The surface that the binder covered on its target, a DUF1987 domain-containing protein from Acanthopleuribacteraceae, was largely helical. It combined acidic side chains with serines, a lysine and a few hydrophobic residues, and the 92-residue minibinder lay against it with its first and third helices. All structures and binding effects described here were computed, not measured.

Target sequence: MQKLELAKTVDTPQVSFDPTNGQFHVEGESYPENALDFYGPVFESLNQYIEMTNGPITAHFKLSYFNSSSSKCLLDIFDILEAFHSVGGKVTVNWYYQVEDEDIKESGEDFADDLSLNFSLVSFE

Starting binder sequence: MSMKEKKKLARDILGTLMLLAQQLGRIYEKDPEAADELKNAIKEQAEKTKKFIEKEPIESDMIAQMLIDVKEELEKYEEKKKEAEKKGGKKQ

Backbone model:
């Protein structure tokens, strides 16, 4: 499996997934004009890793802004991770928010509400 | 239905509608009538979902913003369609 590397742009976050250690990162702002085009490769990389390697996944989300289509793609990522967890997969999600950013904090709380996997809200600054 | 289940359902529906709305321009290129039918279906379902959450209000800024975003994406589609019709003119 190849490492996923998507560089940050003005409207898309930096995304990386290292299949050698299961480290998954999403950082920045997300408002692509076509969210499925941007996130499609992300879904594929996670699904392929789960199917072929079945190793642990540690996910880090450090988003300062995301729109509704990105929210749905994040939900789809969490559905992939939750399904993996439900069959015994080792999954940890860290959701980072600036301490003063109530909107990002609340979004993390909303996502966590639907999940049984290990989901941590991590304040910074 | 629990408030948690209601919130999850609303979020799933609106998120799906938003992803579909983003595809309208691409669908229009292949089949303008199918794009318009889908746009109308998205609008109708968004209104149904809005009424569903208003019956027993869901306190979620995410869901409220998703309703707005679906409406705005449909408006973007209509504006692009108007511009395309002006440039190409209608044949028929």
């Amino acid at each position: 499996m190849q490492k996923l590397e998507l560089a940050k742009t003005v409207d898309t976050p930096q995304v990386s997934f290292d299949p050698t250690n299961g480290q998954f990162h999403v950082e920045g702002e997300s408002y692509p004009e076509n969210a499925l085009d941007f996130y499609g490769p992300v879904f594929e990389s996670l699904n392929q890793y789960i199917e072929m390697t079945n190793g642990p996944i540690t996910a880090h989300f450090k988003l300062s802004y995301f729109n509704s289509s990105s929210s749905k793609c994040l939900l789809d990522i969490f559905d992939i991770l939750e399904a993996f967890h439900s069959v015994g997969g080792k999954v940890t999600v860290n959701w980072y928010y600036q301490v003063e950013d109530e909107d990002i904090k609340e979004s993390g709380e909303d996502f966590a509400d639907d999940l049984s996997l290990n989901f941590s809200l991590v304040s910074f600054e | 239905m629990s408030m948690k289940e209601k919130k999850k359902l609303a979020r799933d529906i609106l998120g799906t509608l938003m992803l579909l709305a983003q595809q309208l321009g691409r669908i229009y290129e292949k089949d303008p009538e199918a794009a318009d039918e889908l746009k109308n279906a998205i609008k109708e379902q968004a209104e149904k979902t809005k009424k569903f959450i208003e019956k027993e209000p869901i306190e979620s800024d995410m869901i409220a913003q998703m309703l707005i975003d679906v409406k705005e994406e449909l408006e973007k589609y209509e504006e692009k369609k108007k511009e395309a019709e002006k440039k190409g003119g209608k044949k028929q």

Each design made replacements in the template, the best binder up to that point, and was compared with it.

The first design was K8R/Q22E/D61T. Lys8 had rested on target Asp114, Gln22 had hydrogen-bonded to target Ser69 and the Glu33 and Ala35 backbone, and Asp61 had lain near target Asp103. With these replacements, predicted binding appeared enhanced, and the design became the template. Arg8 bridged target Asp79 and Asp114 and touched Leu75, Glu22 kept the bonds to target Ala35 and Ser69, and Thr61 bonded to target Glu106. Added charge pairing and relieved repulsion may both have contributed.

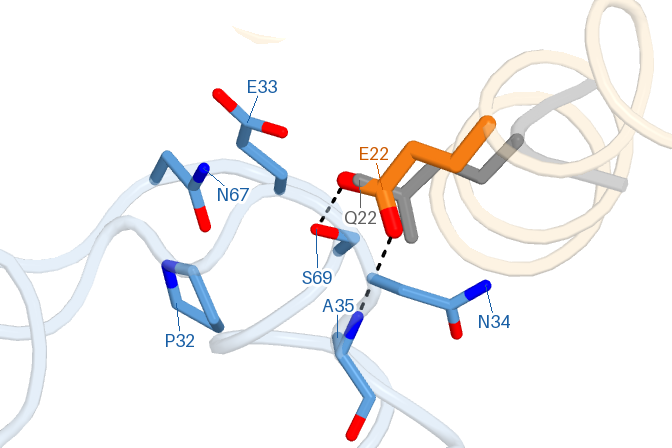
Q22E beside target Glu33, Ala35 and Ser69, with the old side chain gray, the new one orange and target residues blue. These views use one predicted model apiece and draw its polar contacts as dashes; the discussion ignores those that don't recur across predictions.

In D12G/Q23A/Q65L, Asp12 had paired with target Lys72, Gln23 had bonded to target Asn34, and Gln65 had grazed target Ser68. The mutant looked like a large step backward in predicted binding. Both interactions on helix 1 vanished, as did the bridge from Arg26 to target Asp37. Glycine may also have loosened the helix.

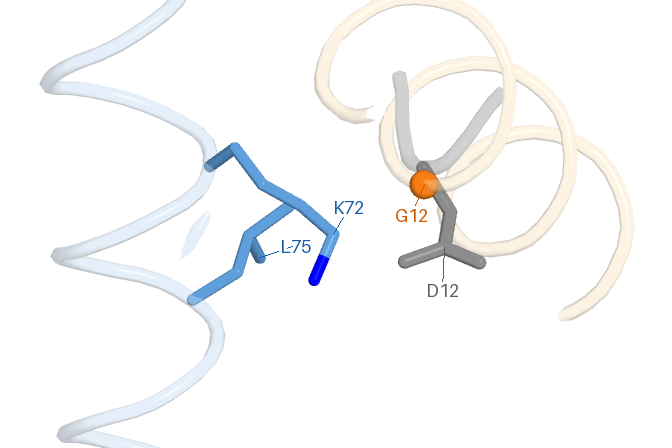
D12G near target Lys72 and Leu75.

R8K/R26Q/M62A altered the two arginines that paired with target Asp79, Asp114 and Asp37, and the methionine lying on target Phe66 and Ser107. Evaluated in the model, it hurt binding. Lys8 merely rested on target Asp114, Gln26 offered target Asp37 only a hydrogen bond, and Ala62 lost contact. Weaker charge pairing and packing were both plausible causes.

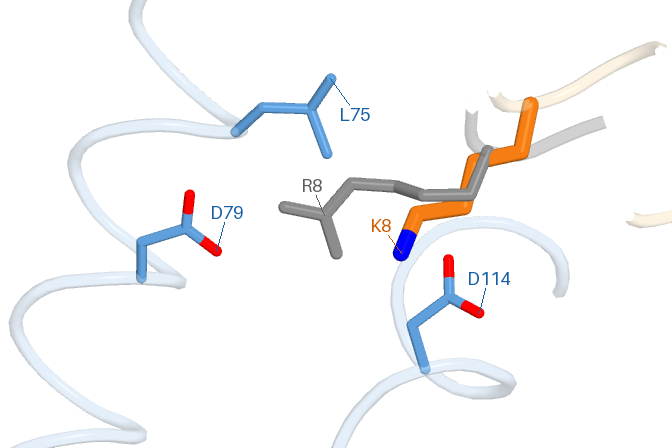
R8K with target Leu75, Asp79 and Asp114.

Before M18A/Q65K/K87S, Met18 had covered target Ser68 and Ser69, Gln65 had hardly reached the target, and Lys87 had made no lasting contact. The prediction: a better binder, and a new template. Ala18 still met both serines, suggesting that a methyl group sufficed there, while Lys65 paired with target Asp103.

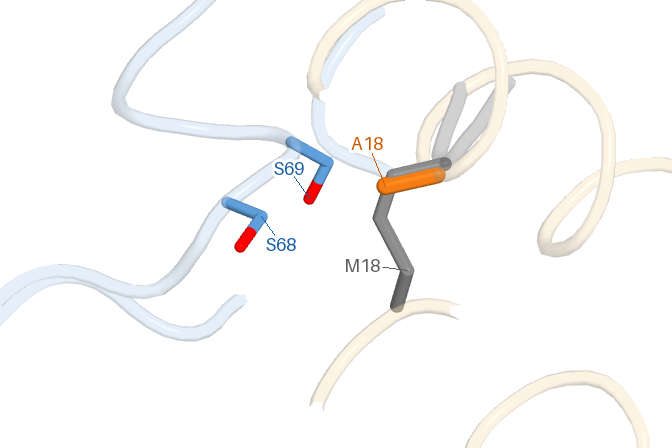
M18A against target Ser68 and Ser69.

K4E/R11Y/Q23E replaced Lys4, which lay on target Asp113; Arg11, which touched target Leu75 and Asp110 and bridged Asp114; and Gln23, the partner of target Asn34. Afterward, the modelled complex showed impaired binding. Tyr11 bonded to target Asp110 but gave up the other contacts. Glu4 and Glu23 approached target Asp113 and Asp37, respectively, and probably met repulsion.

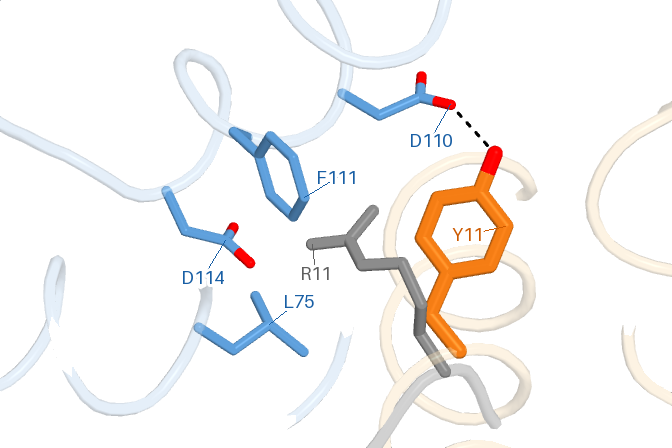
R11Y among target Leu75, Asp110, Phe111 and Asp114.

In R8T/T61E/D69P, Arg8 had engaged target Asp79 and Asp114, Thr61 had skimmed target Asp103 and Glu106, and Asp69 had hydrogen-bonded to target Ser68. According to the structural model, binding decreased sharply. Thr8 barely reached the target, Glu61 made no steady contact, and Pro69 touched target Ser68 without bonding. Proline probably disturbed helix 3, since Met62 and Met66 also lost packing.

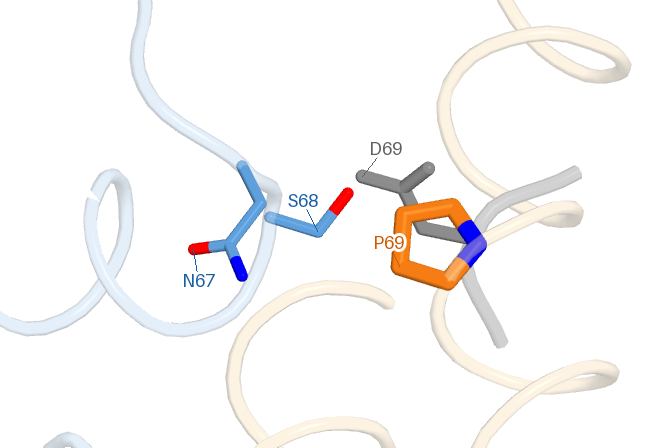
D69P beside target Asn67 and Ser68.

R8Q/T16I/E22A changed Arg8 again, together with Thr16, at the fringe of target Lys72, and Glu22, bonded to target Ala35 and Ser69. In their presence, predicted binding appeared greatly diminished. The binder could not be placed reliably, so new contacts were unknown. Removing two polar anchors at once was a possible explanation.

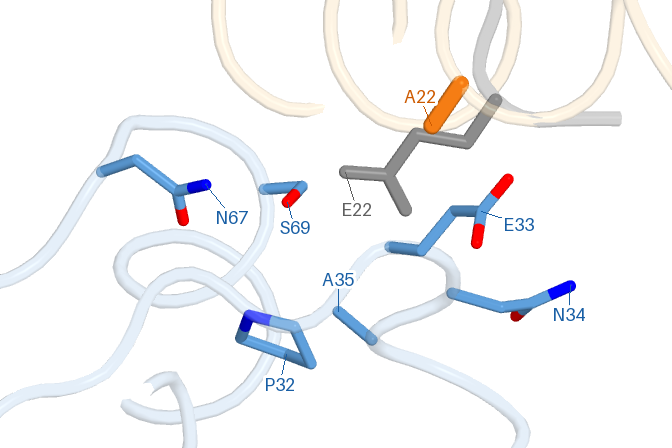
E22A with target Ala35, Ser69 and neighboring residues.

In R11H/T61Q/D69H, Arg11 had spanned target Leu75, Asp110 and Asp114, Thr61 had made only glancing contacts, and Asp69 had held the side chain and backbone of target Ser68. This mutant looked like a setback in the model. His11 bonded to target Ser71 and packed against Leu75 and Phe111, while Gln61 remained marginal. His69 lost the backbone bond, perhaps because imidazole substituted poorly for a carboxylate.

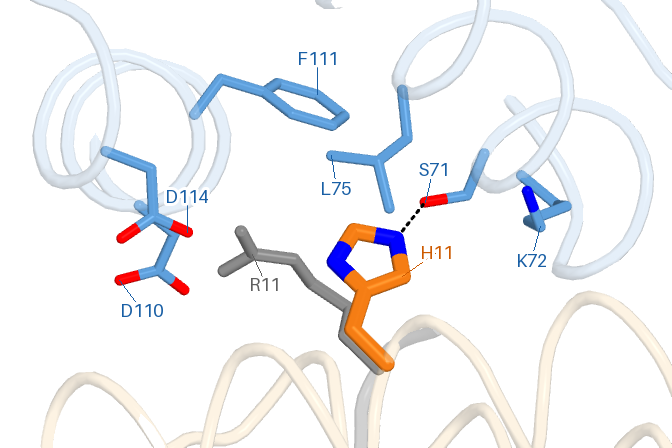
R11H near target Ser71, Leu75 and Phe111.

K4W/E22K replaced the lysine on target Asp113 and the glutamate bonded to target Ala35 and Ser69. On evaluation, it badly hurt predicted binding. Trp4 lay on target Asp114. Lys22 paired with target Glu33, but its ammonium group could not accept hydrogen bonds as glutamate could. Gln23 and Arg26 also lost their partners, suggesting that this end of the helix had been dislodged.

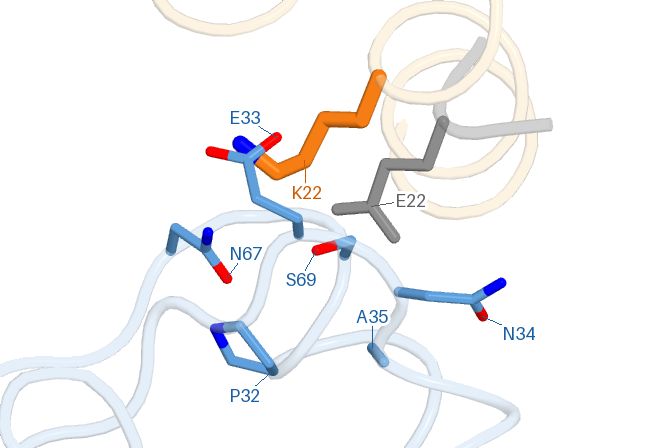
E22K beside target Glu33, Ala35 and Ser69.

R11L/K65Q removed the bridges from Arg11 to target Asp114 and from Lys65 to target Asp103. The computed result: a better binder, adopted as the template. Leu11 only brushed target Leu75 and Asp110, and the restored Gln65 grazed target Ser68. Elsewhere, Lys7, Ser60 and Thr61 gained polar contacts with target Asp113, Asp110 and Glu106, respectively. Leucine may have let the neighboring residues settle more favorably, although its own contacts explained little.

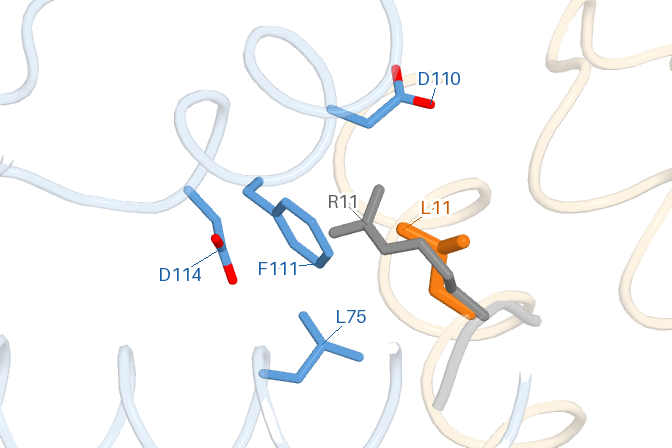
R11L near target Leu75, Asp110 and Phe111.

In R8I/L19K, Arg8 had bridged target Asp79 and Asp114, and Leu19 had nestled among target Leu36, Ser69 and Lys72. Following these replacements, the complex showed severely impaired predicted binding. Ile8 kept only packing on target Asp114. Lys19 paired with target Asp76 but left Leu36 and Ser69, apparently a poor exchange for a snug nonpolar fit.

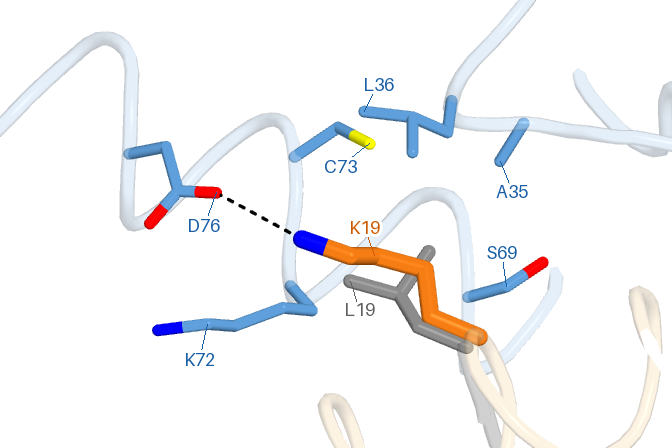
L19K with target Leu36, Ser69, Lys72 and Asp76.

R8K/S60F/D69E changed the same arginine, the loop serine bonded to target Asp110, and the aspartate on target Ser68. According to the model, it decreased binding. Glu69 preserved the hydrogen bonds and also touched target Asn67. The likelier costs were that Lys8 bridged target Asp114 without reaching Asp79, Phe60 found no partner, and Thr61 let go of target Glu106.

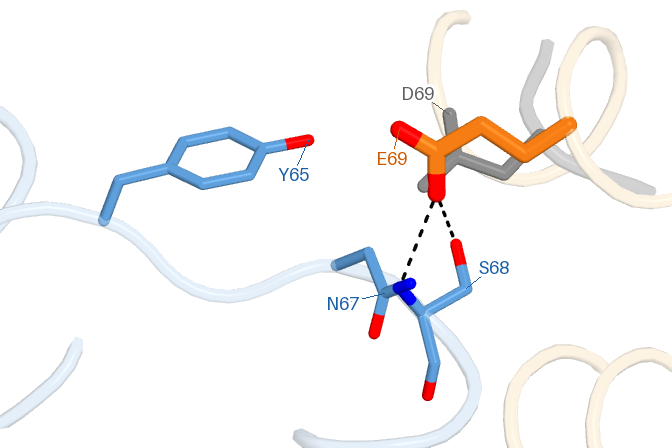
D69E beside target Asn67 and Ser68.

D12V/E33K involved Asp12, by then only loosely touching target Lys72 and Leu75, and the binder's Glu33, which had no steady contact from helix 2. Predicted binding appeared unaffected, and the template was retained. Val12 was equally peripheral and Lys33 engaged nothing, suggesting that an acid at position 12 was dispensable in this template.

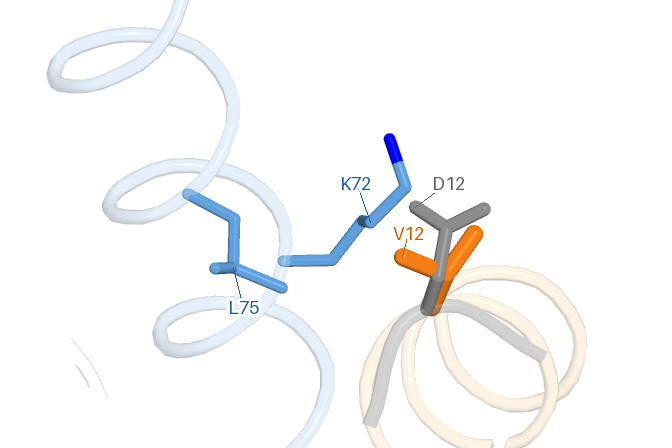
D12V near target Lys72 and Leu75.

In G25D/E37K/T61K, the binder's Gly25 and Glu37 had lacked target partners, whereas Thr61 had bonded to target Glu106. The mutant looked like an even trade in the model, so the template stayed. Asp25 and Lys37 remained unengaged. Lys61 paired with target Asp103 and lay on Glu106, perhaps offsetting the lost hydrogen bonds.

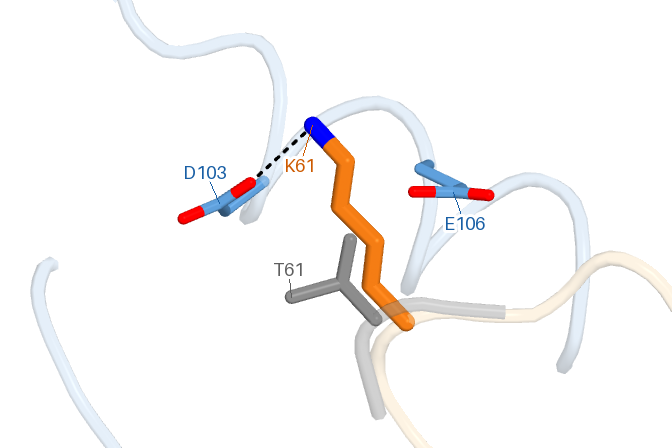
T61K with target Asp103 and Glu106.

P57G/L67V/E73L altered a loop proline and two residues of helix 3, none in steady contact with the target. When evaluated, it helped predicted binding and became the template. The new residues made no lasting contacts either, but Leu11 now packed against target Leu75 and Phe111, and Asp12 against target Leu75. The effect was presumably indirect, perhaps a small adjustment of the helices.

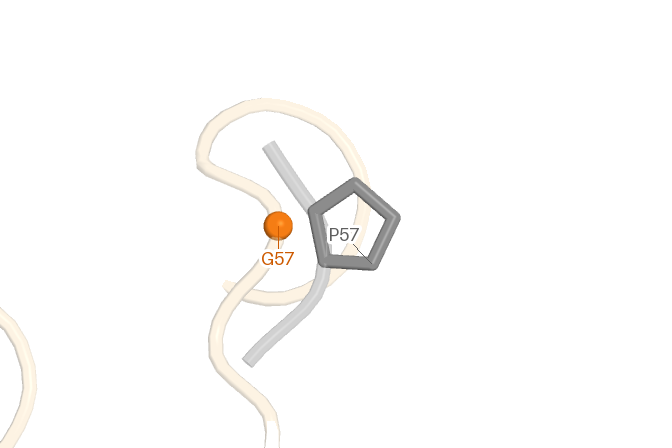
P57G, with no target residue near enough to be drawn.

R8N/L11A shortened the arginine bridging target Asp79 and Asp114 and the leucine on target Leu75 and Phe111. The prediction: a worse binder. Asn8 hydrogen-bonded to target Asp114 but formed no salt bridge, Ala11 lost contact, and Lys7 and Ser60 released target Asp110. Both new side chains were probably too short.

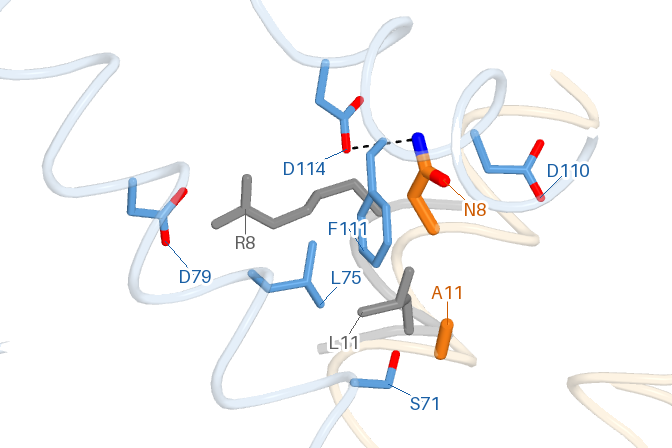
R8N/L11A with target Leu75, Asp79, Phe111 and Asp114.

The best design overall was therefore the template made by P57G/L67V/E73L, which also carried K8R/R11L/M18A/Q22E/D61T/K87S. Its interface was confidently modelled, and its predicted binding was far better than that of the starting binder.

Final binder sequence: MSMKEKKRLALDILGTLALLAEQLGRIYEKDPEAADELKNAIKEQAEKTKKFIEKEGIESTMIAQMVIDVKELLEKYEEKKKEAEKSGGKKQ

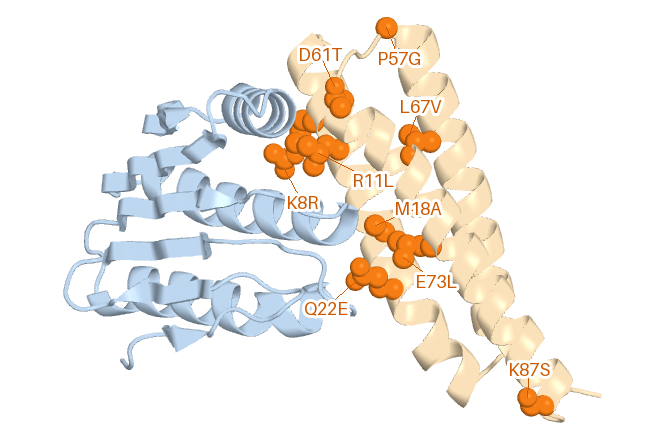
The final complex, with the target pale blue, the binder pale orange and side chains differing from the start as orange spheres.

Because replacements came in groups, the preferences at single positions remained inferences. On helix 1, the predictions favored arginine at position 8, spanning target Asp79 and Asp114; every design that replaced Arg8 fared worse. They favored leucine at 11 against target Leu75 and Phe111, a small residue at 18 over the target serines, and leucine at 19 beside target Leu36. Position 22 suited a hydrogen-bond acceptor facing target Ala35 and Ser69, with Gln23 and Arg26 securing target Asn34 and Asp37.

On helix 3 and the preceding loop, the predictions favored Ser60 against target Asp110, threonine or lysine at 61 near target Glu106, Met62 on target Phe66 and Phe111, and Asp69 bonded to target Ser68. They argued against acids beside the target's carboxylates, glycine or proline within the contacting helices, and lysine at 19 or 22, where a new salt bridge came at the expense of packing or hydrogen bonds.